The target is a (2Fe-2S) ferredoxin domain-containing protein from Bacillota.

Target sequence: MLVIKVCVGSSCHLRGAYGVINKIKDLLAKKELEGKVKLEACFCQNNCHEAVNITVGDEVVSGVTPDNVVQRLAVYLQEIE

Starting minibinder: HHSYRYYLREYRRMARRIRNKIIRKGMEELYRQLEEQARAVEQAGEEAIKEFLIQLILILLIINDGDEEDEELLEELEEMLEEMASQ

The predicted pose of the binder on its target:
């Protein structure tokens, strides 16, 4: 089970987080990975003001946007498909 | 056109519904963090309510089970945010 956490604590990028979350959910549904990937929320510290922070397993992936999230996750999801 | 106290009351009602869902799912750390945020909202004023409302929406988007109750709550939250933004 791979755990993806999305930071919801930074107010300056909340609209971007909305897009990121929706793109992740759509991607997991399209690849039929909903049984292998758990999506969680967290209130992490304010580390990035320009884009969304997520974690994939134990790795921090910063600078995530709706436009790049699918590409940024591809390497992790290839390992569990 | 609604007052600050109206929006604060509505925020509290919706936040309580999300906290109840968090409890049912056993998400203790998220519950604790959301309680800290709720206390800050009461002292922060109307603009902070908008920001915290967005955070509730994001949390619900992540933790929802896709049932009718979750869909209704999401719609209520989004309608409130839209209403506040139009003032």
């Amino acid at each position: 089970m791979l755990v993806i956490k999305v930071c919801v604590g930074s107010s300056c990028h909340l609209r971007g987080a909305y897009g990121v979350i929706n793109k992740i959910k759509d991607l997991l549904a399209k690849k039929e990975l909903e049984g292998k990937v758990k999506l969680e929320a967290c209130f992490c510290q304010n580390n990035c003001h320009e884009a969304v922070n997520i974690t994939v397993g134990d790795e921090v992936v910063s600078g995530v946007t709706p436009d790049n999230v699918v590409q940024r996750l591809a390497v992790y999801l290839q390992e569990i498909e | 056109h609604h007052s600050y106290r109206y929006y604060l009351r509505e925020y509290r009602r919706m936040a309580r519904r999300i906290r109840n869902k968090i409890i049912r799912k056993g998400m203790e750390e998220l519950y604790r963090q959301l309680e800290e945020q709720a206390r800050a909202v009461e002292q922060a004023g109307e603009e902070a309510i908008k920001e915290f409302l967005i955070q509730l929406i994001l949390i619900l988007l992540i933790i929802n089970d896709g049932d009718e109750e979750d869909e209704e709550l999401l719609e209520e939250l989004e309608e409130m945010l839209e209403e506040m933004a139009s003032q």

All structures and binding outcomes here are computational predictions, and none has been measured.

## Positions 33 and 78

Q33->S + E78->P is predicted to weaken binding. In the starting binder, Q33 on helix 2 lies against the target's F43 and hydrogen-bonds to its backbone, while E78 on helix 4 hydrogen-bonds to the target's Y18. The mutant docks differently, with the short serine bonding to target S11 and the proline making no lasting contact. Proline also tends to disrupt helices, so either mutation could be responsible.

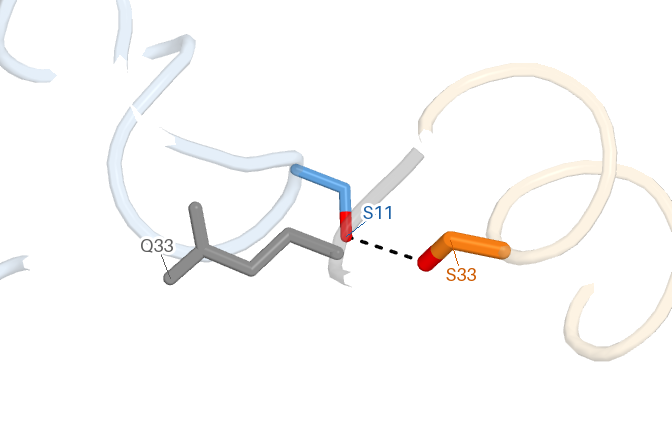
Q33->S near target S11, with the old binder laid onto the new pose and, as in all close-ups, the old side chain gray, the new one orange and target residues blue. Throughout, dashed lines are the polar contacts of just the one model drawn; only those that persist from model to model count as bonds in the text.

## Two isoleucines on helix 3

With I54->V + I59->V, the modelled interaction gets stronger. Each side chain loses one carbon but stays branched and hydrophobic. Binder V54 still meets target L14, and V59 keeps target F43 while giving up target V8. The smaller residues may let the helix settle more comfortably, though their effects can't be separated. This mutant becomes the parent.

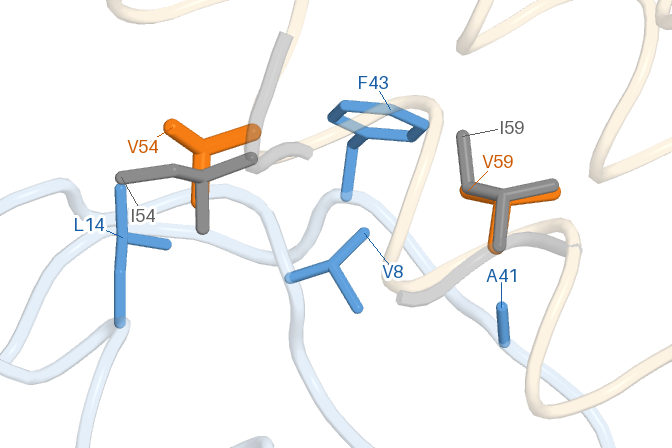
I54->V + I59->V with target V8, L14, A41 and F43.

## Histidine at 34

L34->H underperforms the parent in silico. The leucine, on binder helix 2, rests against the ring of target F43, whereas histidine only grazes it. A phenyl ring probably finds a better partner in nonpolar leucine than in polar imidazole.

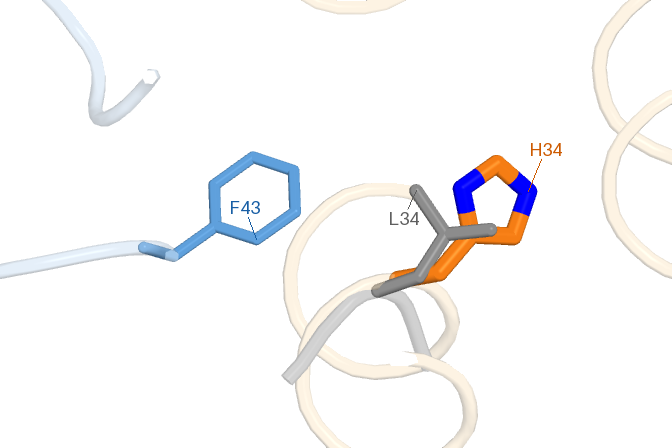
L34->H beside target F43.

## Positions 37 and 51

Q37->M + E51->T is computed to be unfavorable. Methionine takes over the glutamine's contact with target F43, but the short threonine on helix 3 loses the glutamate's contact with target S11. Binder L34 also comes away from F43. Both losses may matter, and neither mutation can be blamed alone.

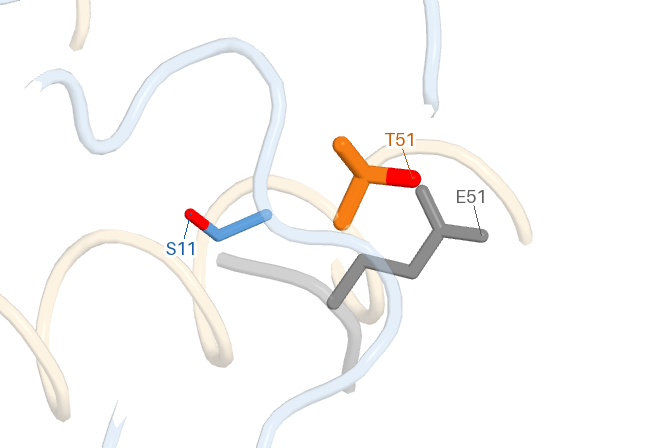
E51->T beside target S11.

## Serine in the loop

N64->S is predicted to be neutral. This position lies in the binder loop after helix 3, where asparagine and serine alike just brush the target's K25. One small polar residue seems to serve about as well as another, and the parent keeps N64.

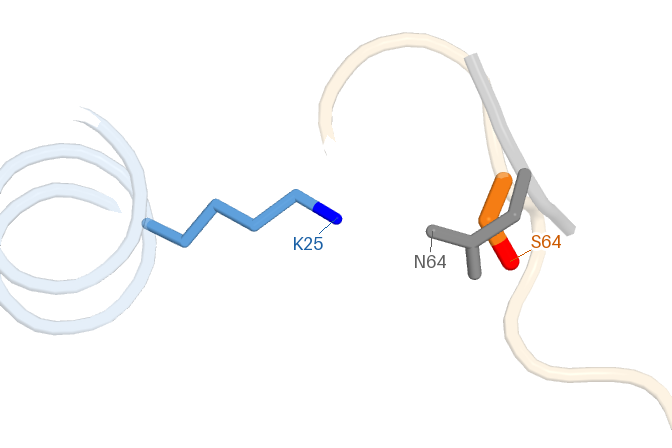
N64->S beside target K25.

## Valine at 33

Q33->V weakens the modelled interaction. Valine still touches target F43, but it has no amide with which to bond to that residue's backbone. Binder Q55 loses its hydrogen bond to the backbone of target V8 as well. Hydrophobic contact alone apparently can't replace a side chain that both covers the ring and satisfies the main chain.

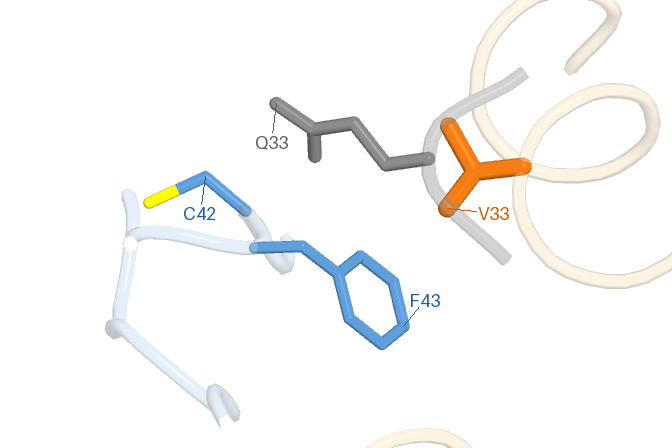
Q33->V with target C42 and F43.

## Positions 59 and 78

V59->Q + E78->D is predicted to be strongly deleterious. The polar glutamine gives up valine's contact with target F43. The aspartate forms a salt bridge with target R15, where the parent's glutamate only skims target Y18.

The binder shifts, and its N64 gains a backbone hydrogen bond to target K25. However, binder L30 leaves target A41 and F43, and binder Q33 loses its bond to the F43 backbone. The new polar contacts seem poor compensation for loosening the grip on F43.

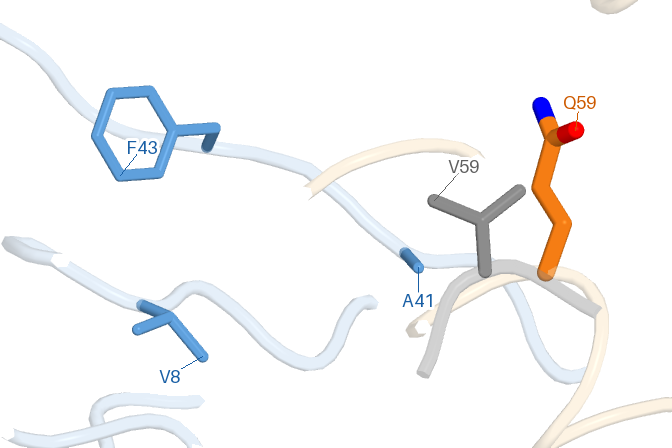
V59->Q with target V8, A41 and F43.

## Positions 34 and 55

L34->K + Q55->L underperforms by a wide margin in silico. The charged lysine abandons leucine's contact with target F43. At binder position 55, leucine lies against target C42 and F43 but cannot make glutamine's hydrogen bond to the target V8 backbone.

The binder slides so that its E51, V54 and I57 pick up target F43, S11 and L14, respectively. Meanwhile, binder L30 loses target A41 and F43, and binder Q33 loses its backbone partner. As in the previous mutant, a large predicted loss accompanies the displacement of helix 2.

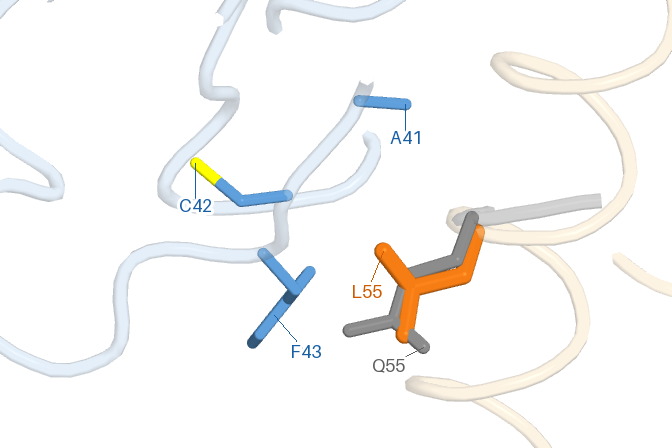
Q55->L with target A41, C42 and F43, with the old binder laid onto the new pose.

## Positions 34 and 59

With L34->H + V59->L, the modelled interaction gets much weaker. Histidine again makes only glancing contact with target F43. Leucine comes loosely near target V8, A41 and F43 without valine's firm contact, and binder Q55 loses its bond to the V8 backbone.

L34->H alone costs less on this same parent, so V59->L appears to add to the damage. Shape probably matters here as well as hydrophobicity, since leucine branches farther from the backbone than valine does.

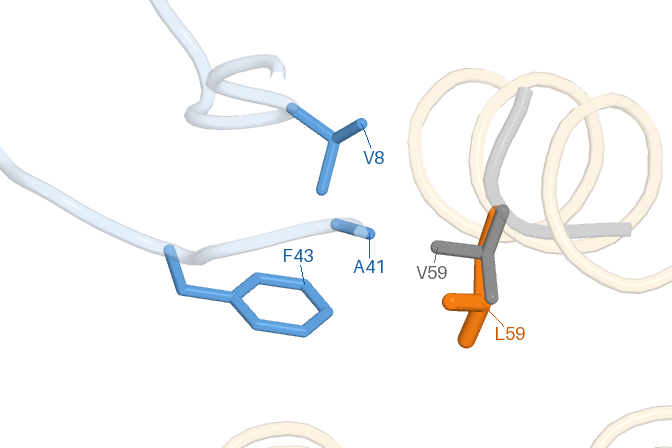
V59->L with target V8, A41 and F43.

## Positions 30 and 58

L30->S + L58->R is computed to be highly unfavorable. In the parent, L30 covers target A41 and F43, and L58 nestles among target V8, L14, A17, Y18 and I21. The mutant can't be placed reliably on the target, so its contacts are unknown. Putting charged arginine into that hydrophobic patch is a plausible cause, though the serine may contribute.

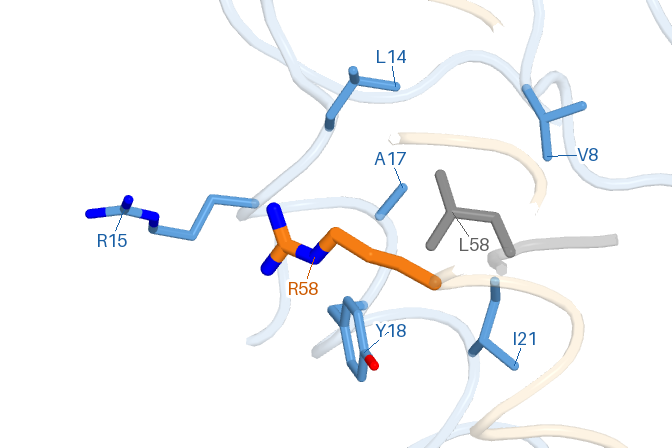
L58->R laid onto the parent's pose, with target V8, L14, R15, A17, Y18 and I21.

## Positions 41 and 60

V41->A + L60->Q outperforms the parent in silico. These binder positions, on helices 2 and 3, make no consistent contact with the target before or after, so the contacts don't explain the gain. An effect on how the binder's own helices fit together is possible. Both mutations are carried into the new parent.

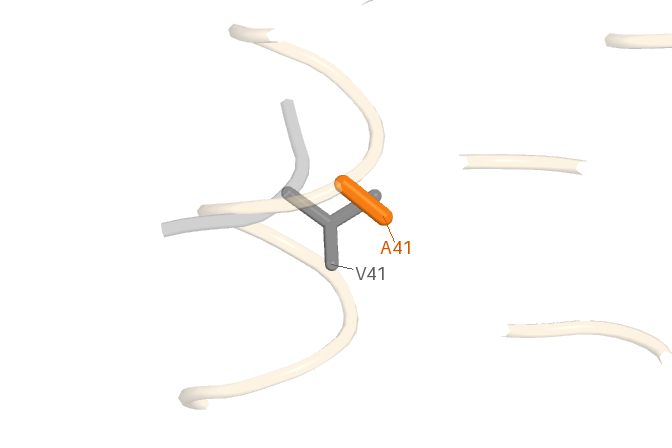
Binder V41->A, with no target residue close enough to be drawn.

## Histidine at 34 with A41 and Q60

On the updated parent, L34->H is predicted to weaken binding. Leucine's snug contact with target F43 once more dwindles to a light touch. The mutations at binder positions 41 and 60 don't appear to change this site's preference.

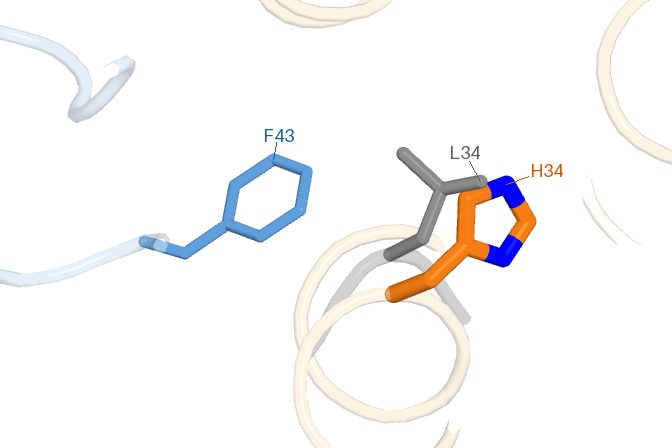
L34->H next to target F43.

## A pair of methionines

L58->M + E78->M is predicted to be deleterious. Binder M58 keeps target V8, A17, Y18 and I21 but loses L14. Binder M78 leans against target Y18, replacing the hydrogen bond that glutamate makes in this parent. Flexible methionine may fill the hydrophobic patch less well than leucine, and it is a poor partner for a tyrosine hydroxyl. Either could account for the result.

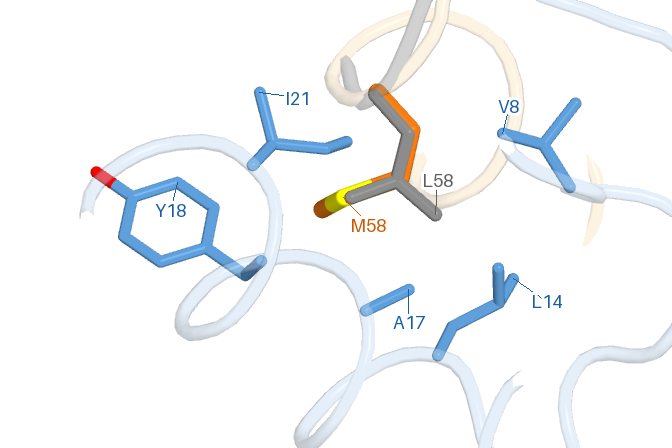
L58->M among target V8, L14, A17, Y18 and I21.

## A pair of tyrosines

L30->Y + L61->Y makes the modelled interaction far weaker. Binder Y30 keeps target A41 and F43, adds C42 and hydrogen-bonds to the target V8 backbone. Binder Y61 trades target Y18 for I21 and N22, hydrogen-bonds to N22 and retains its backbone bond to target K25.

Elsewhere, binder E51 loses target S11 and binder Q55 loses target F43. The bulky rings may win their own contacts at the expense of the surrounding fit.

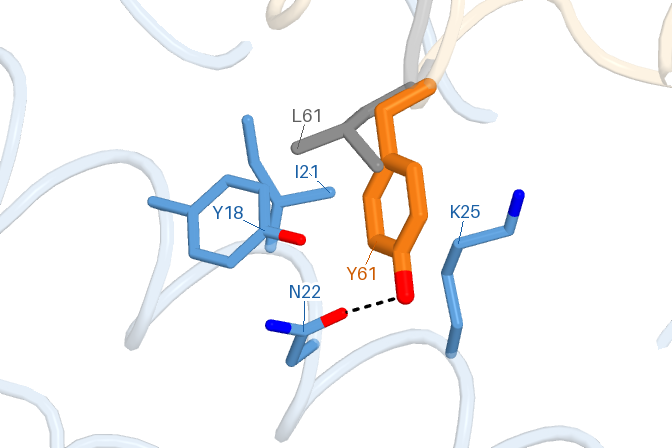
L61->Y with target Y18, I21, N22 and K25.

## Leucine in the loop

N64->L is predicted to weaken binding sharply. The asparagine has only a marginal contact with target K25, yet the leucine mutant has no dependable bound arrangement. That one contact hardly explains the loss. Since serine is tolerated, the binder's loop may need a small polar residue to hold its shape.

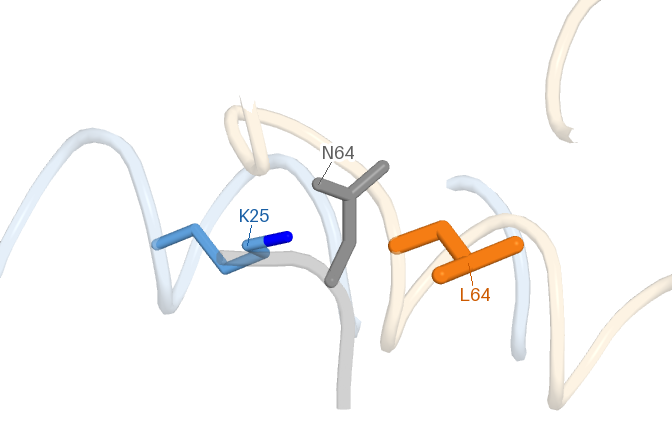
N64->L laid onto the parent's pose, beside target K25.

## Threonine at 30

L30->T is computed to be favorable. Leucine's nonpolar contacts with target A41 and F43 give way to a hydrogen bond with the backbone of A41, which lies in a strand. Nearby, the binder's own K25 gains a backbone hydrogen bond to target K38, and binder M27 settles against target E40.

A compact side chain with a hydroxyl may let this end of the binder approach the strand more closely. The earlier serine at this position came with L58->R, so it says little about the hydroxyl itself. T30 joins the parent.

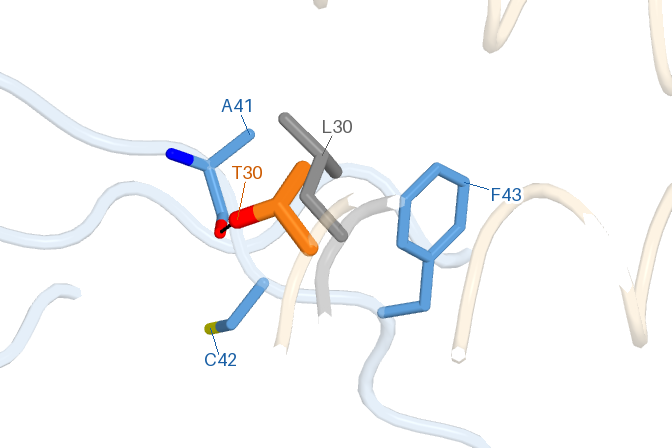
L30->T with target A41, C42 and F43.

## Histidine at 34 with T30

Alongside T30, L34->H underperforms in silico. This time histidine does sit against target F43. Binder M27 gains target A41, T30 gains target F43, and E29 forms a salt bridge with target K5, but binder Q55 loses its bond to the target V8 backbone. Histidine falls short of leucine whether or not it reaches the ring, which suggests a poorer match to this nonpolar site.

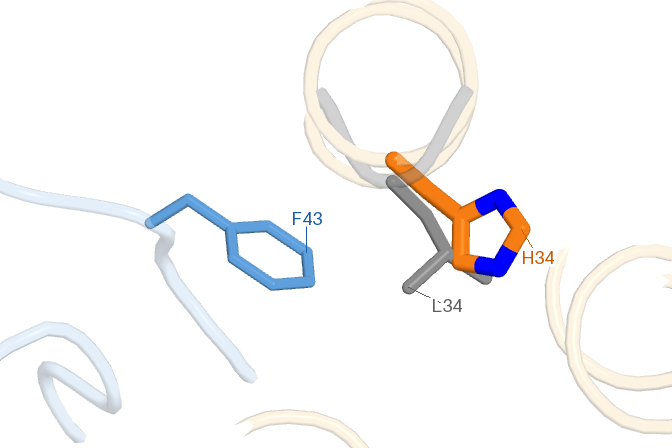
L34->H alongside target F43.

## Two glutamates

E46->Q + E82->A leaves predicted binding about the same. The mutations remove negative charges from binder helices 3 and 4, at positions that don't engage the target in either version. These charges seem to matter little, and the parent is kept.

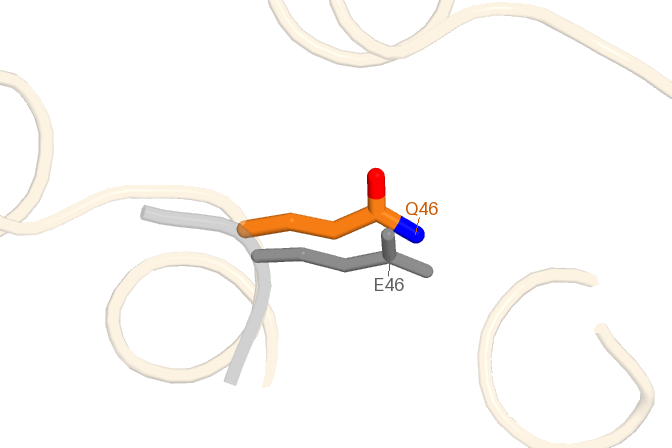
Binder E46->Q, with no target residue close enough to be drawn.

## What the target wants

The best design carries L30->T + V41->A + I54->V + I59->V + L60->Q. It far outperforms the starting binder in silico, and its interface is predicted with confidence.

Final minibinder: HHSYRYYLREYRRMARRIRNKIIRKGMEETYRQLEEQARAAEQAGEEAIKEFLVQLILVQLIINDGDEEDEELLEELEEMLEEMASQ

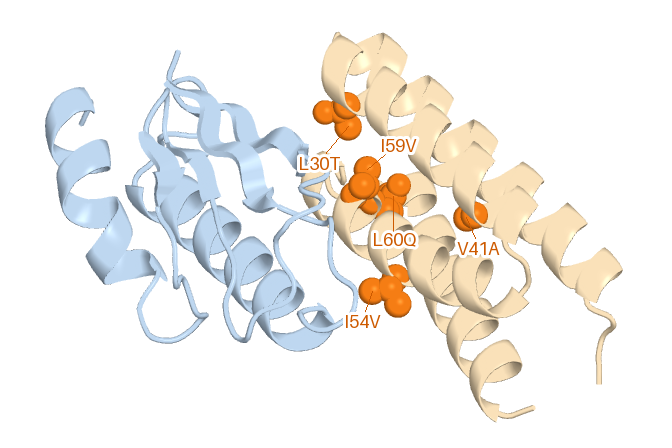
The final complex, with the target pale blue, the binder pale orange and side chains that differ from the start shown as orange spheres.

The predictions favor moderately sized aliphatic side chains over the target's hydrophobic surface. Binder L58 occupies the patch formed by target V8, L14, A17, Y18 and I21, flanked by binder V54, I57 and L61. Binder I62, which is never varied, spans target I21 and the strand from L39 to A41. Target F43 is the other focus, surrounded by binder Q33, L34, Q37, Q55 and V59, with leucine preferred at 34 and compact valine at 59.

Around these patches, the models favor polar side chains that reach the target's backbone: binder T30 to A41, Q33 to F43 and Q55 to V8. Binder E78 bonds to target Y18 and binder E51 touches target S11, though neither is tested alone. Backbone hydrogen bonds link binder L61 and N64 to target K25, and position 64 does best small and polar.

The clearest mutations to avoid are histidine at 34, valine at 33 and leucine at 64. Paired mutations also argue, less directly, against charge at 34 or 58, glutamine or leucine at 59, and tyrosines at 30 and 61. New contacts are not enough to improve predicted binding when they come at the cost of the fit around target F43 or the hydrogen bonds to the target's backbone.